The target is a bacterial ArsR family transcriptional regulator.

Target sequence: MERALEVFAAMSDRTRVRLYRLLLDAKKEIAVCELIDAVQESQYNVSRHLQVLKTAGLAKENRRGRWILYSVADNDGPDVSGVVMSMDEKAFKEDRARLKKRLSLRNGDEIVSCTLARELMETTKGGSDK

Starting binder sequence: SERRKLMNELLEAYNKFKELYEKKKSGEEVDEEDLNEAIFDVLEAHGKFYKKYPNDPELRRVARDFLRLVQ

Predicted starting complex, target first:
């Protein structure tokens, strides 16, 4: 039960749920920079939320070169993932679209810098204002 | 009391979530945005209560009921 309460508390922030849903949907390692671009929050806030998810055992951190990567943690405790996965995608649709576009900039395993990614995303058709 | 107020907020959020979730599980039509908001609300209310009263037995019961419902 203590584990379950900690997991629930980790999910008590809307941005943190959005980040967790992205990790669940992606099923791969995502760089912090890529997550920042996906949820359009500050680097400080995203980094804080990811640390909370890591401390709660919901996400794991892996360093690869200069990149800090996050993925959903493999654990057998009480699992909020089913609840978050059951949520309708409409609440996460824009996050997922931005992440998909951001990940498409990768060359195989090569992660694109935040600066270059922003330039590439600004030069694509900018018909969306949202 | 503050505890009672926070628990009432959690119970209200949980009961709304449960109503919508059970409708969805039974195949009834449910507004998905309402269900998403109910999920966000119950999680937020749980965390708000947990921060102040982490060992409260009523909180533990609500958490257990929540997990059984969604399993």

All structures and outcomes here are computed, so each effect on binding is a prediction rather than a measurement.

Trial 1. What do N36E, in the binder's second helix, and V70P, near its C terminus, do to the starting design?

Prediction: They are expected to hurt badly. The binder docks differently: residue 36 leaves the target's M87, D88 and A91 for E2, A4 and L5, while residue 70 moves from the target's V83 to F8 and S12. Neither change can be blamed alone, and both are dropped.

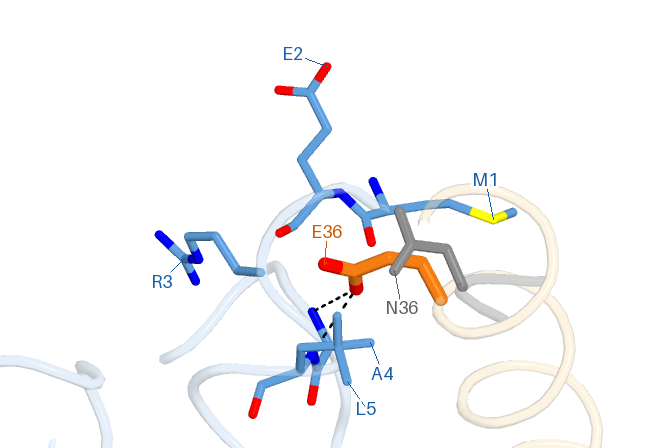
N36E near target E2, A4 and L5, with the old binder overlaid on the new pose, the old side chain gray, the new one orange and target residues blue. Throughout, dashed lines are the polar contacts of just the one model drawn; the discussion ignores those that don't recur across predictions.

Trial 2. How does the starting design respond to L43F and H46L, both in helix 2?

Prediction: This pair is expected to help. Binder L43 touched the target's F8 and M11, and the larger phenylalanine also reaches V80 and V83. Binder L46 keeps the histidine's contact with target F8 but loses L5. Fuller coverage of a nonpolar patch may explain the gain. Both changes carry forward into the best design so far.

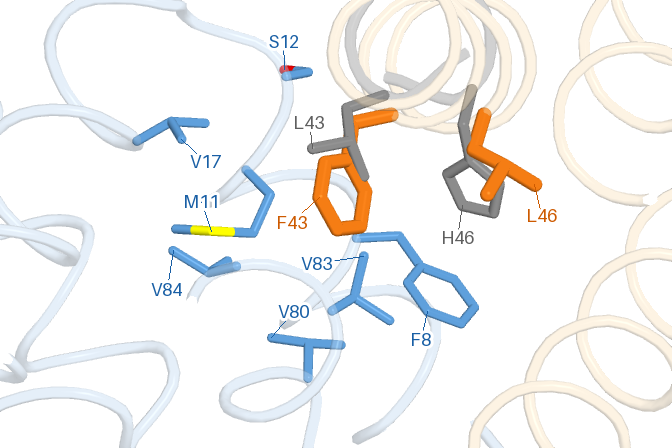
L43F and H46L with target F8, M11, V80 and V83.

Trial 3. What follows from G47A and Y50A, further along helix 2?

Prediction: Binding is expected to suffer. The new methyl group at binder position 47 meets the target's F8 and A9, but shortening Y50 gives up target A9 and leaves only L5. Losing the ring may outweigh adding the methyl. Neither change is kept.

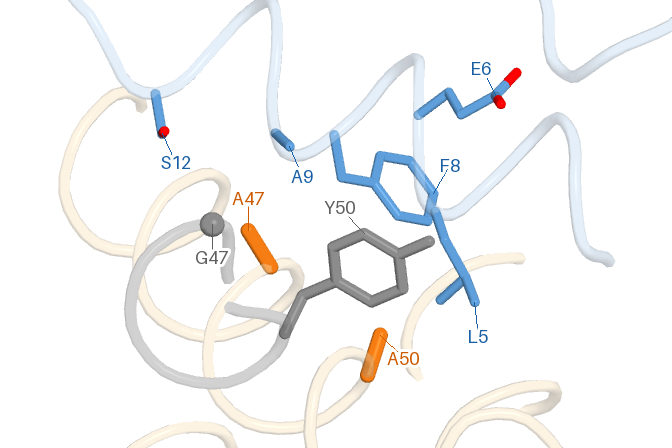
Y50A and G47A with target L5, F8 and A9.

Trial 4. What about Y50R together with L59A, in helix 3?

Prediction: Expect these to hurt considerably. Binder R50 forms a salt bridge with the target's E2 and still touches L5, but loses A9. Binder A59 no longer reaches target L5. The charge pair apparently cannot repay the lost nonpolar contact.

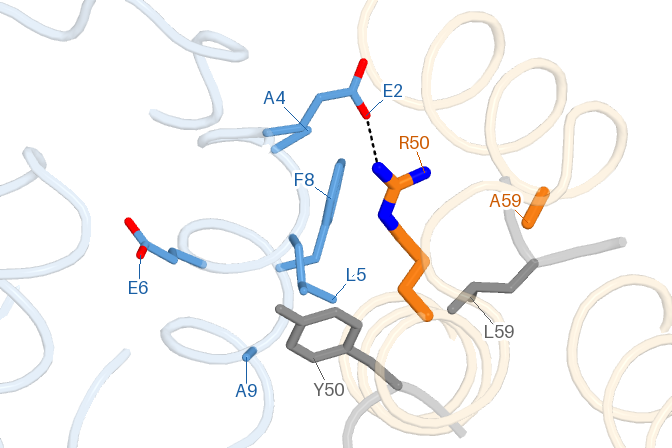
Y50R and L59A with target E2, L5 and A9.

Trial 5. Do K24L, in helix 1, and R60V, in helix 3, matter?

Prediction: Little difference is expected. Binder residue 24 loses its hydrogen bond to the backbone of target S86. Residue 60 loses the target's L5 and a salt bridge with E2, retaining M1. These polar links seem dispensable, and the best design so far stands.

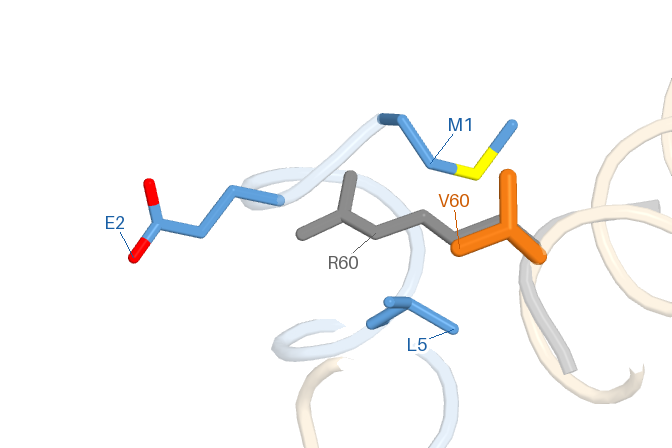
R60V with target M1, E2 and L5.

Trial 6. What happens with N36F and, in helix 3, A63L?

Prediction: A large loss is expected. Binder F36 lies against the target's M87 and A91 but cannot make the asparagine's hydrogen bond to the D88 backbone. Binder L63 trades target M1 for L5 beside F8, while binder F43 loses target V80. The added bulk may unseat the helices.

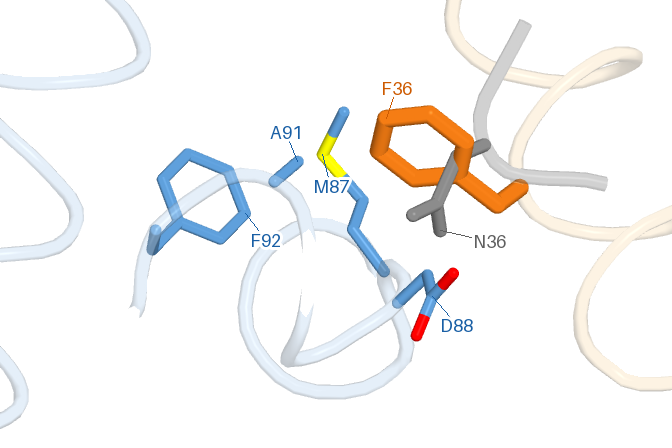
N36F with target M87, D88 and A91.

Trial 7. How do F17L, in helix 1, and I39L, in helix 2, fare?

Prediction: They are expected to hurt. Binder F17 only grazed the target's V83, and leucine makes no lasting contact. Binder residue 39 keeps target M87 but loses V83. Even conservative changes may loosen the fit around that valine.

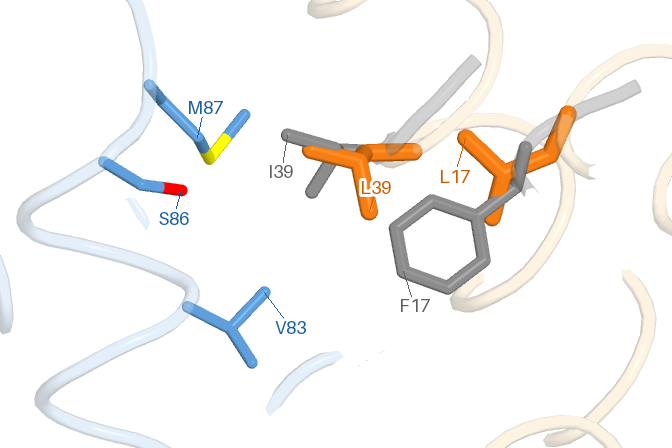
I39L and F17L with target V83, S86 and M87.

Trial 8. What is the effect of Y21K, in helix 1, with F40Q, in helix 2?

Prediction: The pair is expected to do serious harm. Binder residue 21 loses the target's V83. Binder Q40 stays beside target R14 and hydrogen-bonds to the M11 backbone, but abandons V17 and M87. Polar side chains probably replace rings poorly on these nonpolar surfaces.

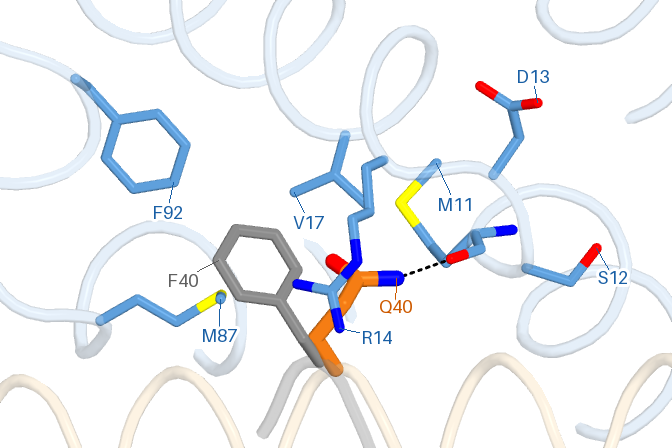
F40Q with target M11, R14, V17 and M87.

Trial 9. Where do K24E and R60L lead?

Prediction: They are expected to hurt severely. Binder E24 loses the hydrogen bond to target S86, and binder L60 keeps the target's M1 and L5 without the E2 salt bridge. Both polar links also vanished harmlessly in trial 5, so the contacts do not explain this result.

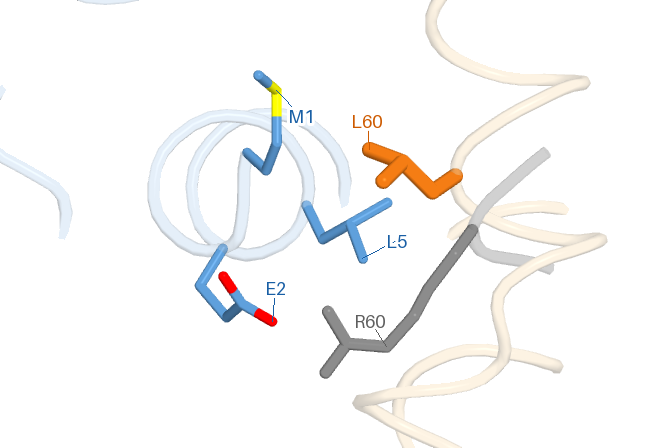
R60L with target M1, E2 and L5.

Trial 10. What if N36E is combined with G47A?

Prediction: Together they are expected to help. Binder E36 stays against the target's M87 and trades the D88 hydrogen bond for a salt bridge with R14, which binder E37 and D41 release. Binder A47 meets target F8 and A9. The binder resettles, with its E44 gaining a backbone hydrogen bond to target S12. Each change lost earlier with another partner, so context matters. Both join the best design so far.

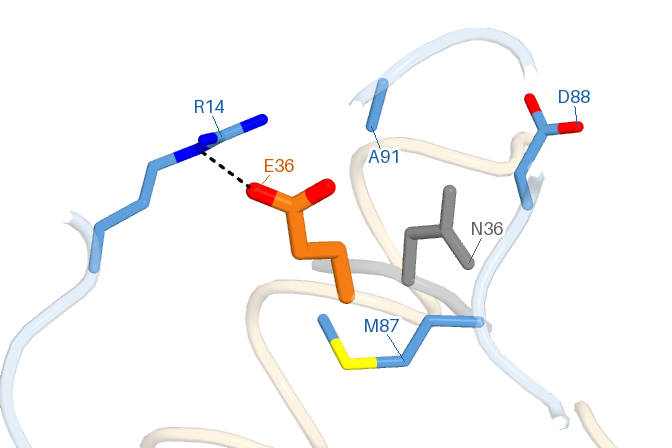
N36E with target R14, M87 and D88.

Trial 11. What comes of F40Y with L67F, in helix 3?

Prediction: These are expected to hurt a great deal. Binder Y40 keeps most of the phenylalanine's neighbours but loses the target's M11. Binder F67 adds target V83 to F8, P78 and V80, while binder E44 loses its bond to target S12. The larger side chains may crowd a snug interface.

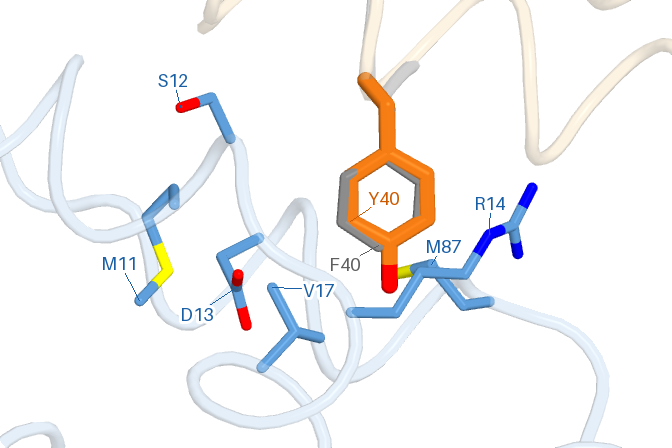
F40Y with target M11, S12, R14, V17 and M87.

Trial 12. How does the design take Y21R and F43V?

Prediction: A steep drop is expected. Binder Y21 only brushed the target's S86, whereas binder F43 spanned target F8, M11, V80 and V83. Valine is plausibly too short for that job, but the new complex cannot be modelled reliably, leaving the cause uncertain.

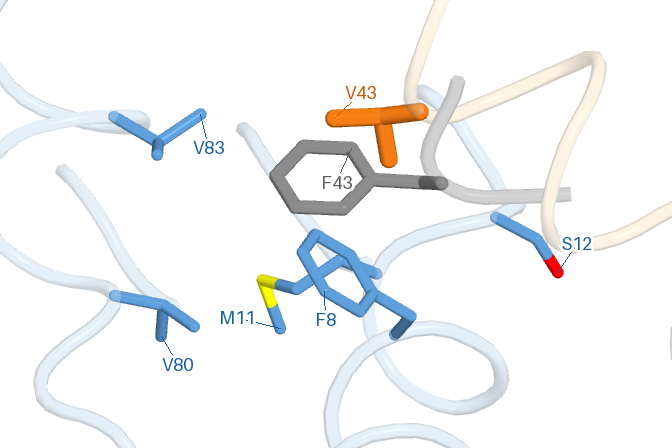
F43V with target F8, M11, V80 and V83.

Trial 13. What do E36R and Y50A do?

Prediction: They are expected to hurt. At binder position 36, the salt bridge with target R14 gives way to two positive charges close together. Binder A50 retains the target's L5 but loses A4 and F8. Repulsion and lost packing could both contribute.

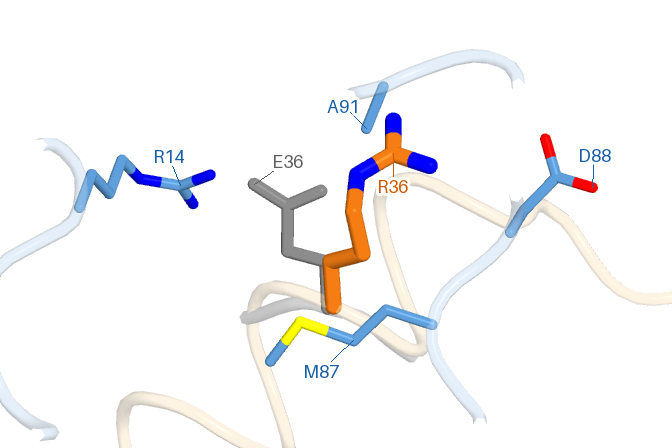
E36R with target R14, M87 and A91.

Trial 14. And E22K, in helix 1, with E36T?

Prediction: Binding is expected to stay about the same. Binder residue 22 has no lasting target contact in either form. Binder T36 loses the salt bridge and only skims the target's R14, M87 and D88, suggesting that the bridge is optional. The best design so far keeps both glutamates.

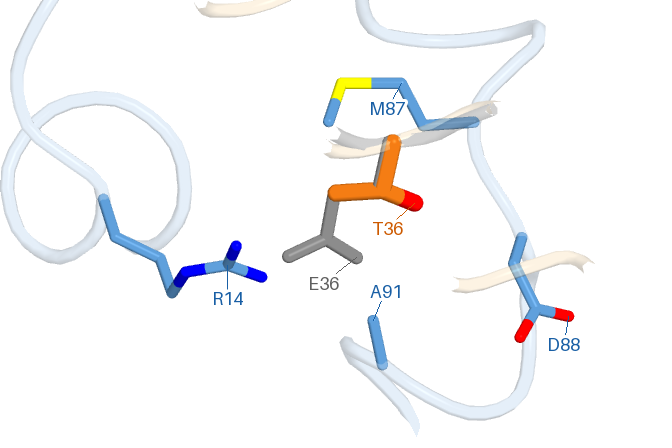
E36T with target R14, M87 and D88.

Trial 15. What results from F40I and L67K?

Prediction: Expect them to hurt heavily. Binder I40 keeps the target's S12 and R14 but loses M11, V17 and M87. Binder K67 withdraws from target F8, P78 and V80, a nonpolar patch ill suited to a charge. Both losses probably matter.

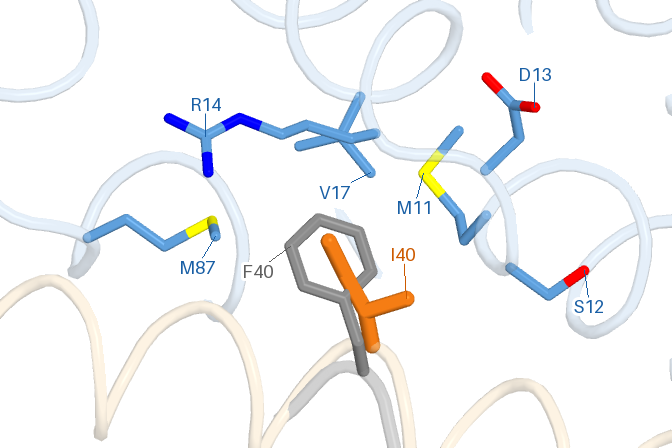
F40I with target M11, S12, R14, V17 and M87.

Trial 16. How do E36W and L46S perform?

Prediction: They are expected to cause a major setback. Binder W36 exchanges the salt bridge with target R14 for contact with A91 and F92, while binder F40 loses target V17 and M87. Binder S46 scarcely reaches the target's F8. The tryptophan may displace its neighbour, and serine offers little nonpolar surface.

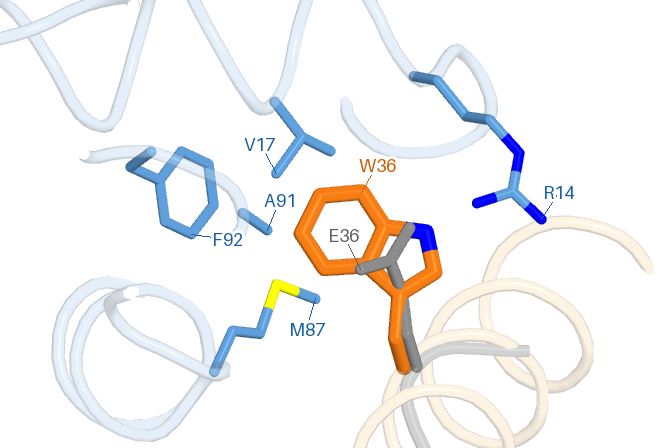
E36W with target R14, M87, A91 and F92.

Trial 17. What is the outcome of I39L with V70I?

Prediction: The pair is expected to hurt. Binder L39 keeps the target's V83 and M87 this time. Binder I70 keeps target V83 and trades G82 and S86 for V80 as the binder moves. The contacts offer no clear explanation, and neither change is kept.

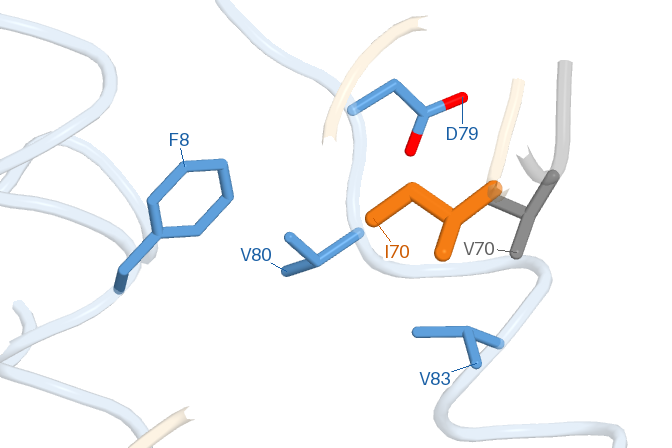
V70I near target V80 and V83, with the old binder overlaid on the new pose.

The best design overall comes from trial 10 and carries N36E, L43F, H46L and G47A. Its interface is modelled with confidence, and it is predicted to bind far better than the start.

Final binder sequence: SERRKLMNELLEAYNKFKELYEKKKSGEEVDEEDLEEAIFDVFEALAKFYKKYPNDPELRRVARDFLRLVQ

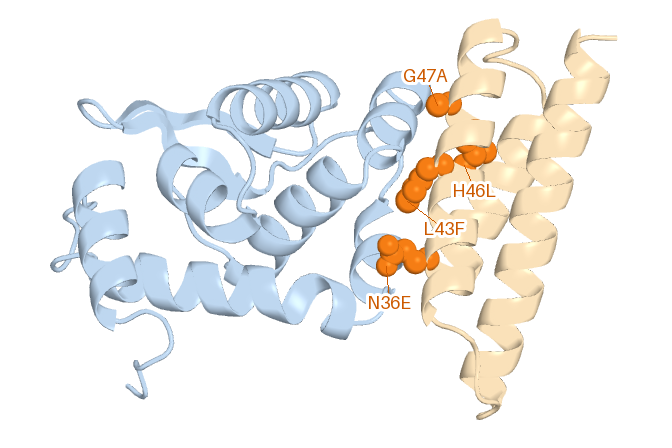
The final complex, with the target pale blue, the binder pale orange and side chains that differ from the start as orange spheres.

The predictions favor a close nonpolar fit led by the binder's second helix, although paired changes leave each position's share uncertain. They favor phenylalanine at binder position 43, across the target's F8, M11, V80 and V83, and at position 40, against target M11, R14, V17 and M87. Binder L46, A47, Y50, A63 and L67 surround target F8, with Y50 also covering L5. Binder I39 and V70 flank target V83. At position 36, glutamate or threonine suits the edge beside target R14.

The predictions disfavor designs that shrink binder residue 40, 43 or 50, put polar side chains at 40, 46 or 67, enlarge 40, 63 or 67, or place an aromatic or arginine at 36. Peripheral salt bridges and hydrogen bonds appear to count for less than keeping the nonpolar contacts intact.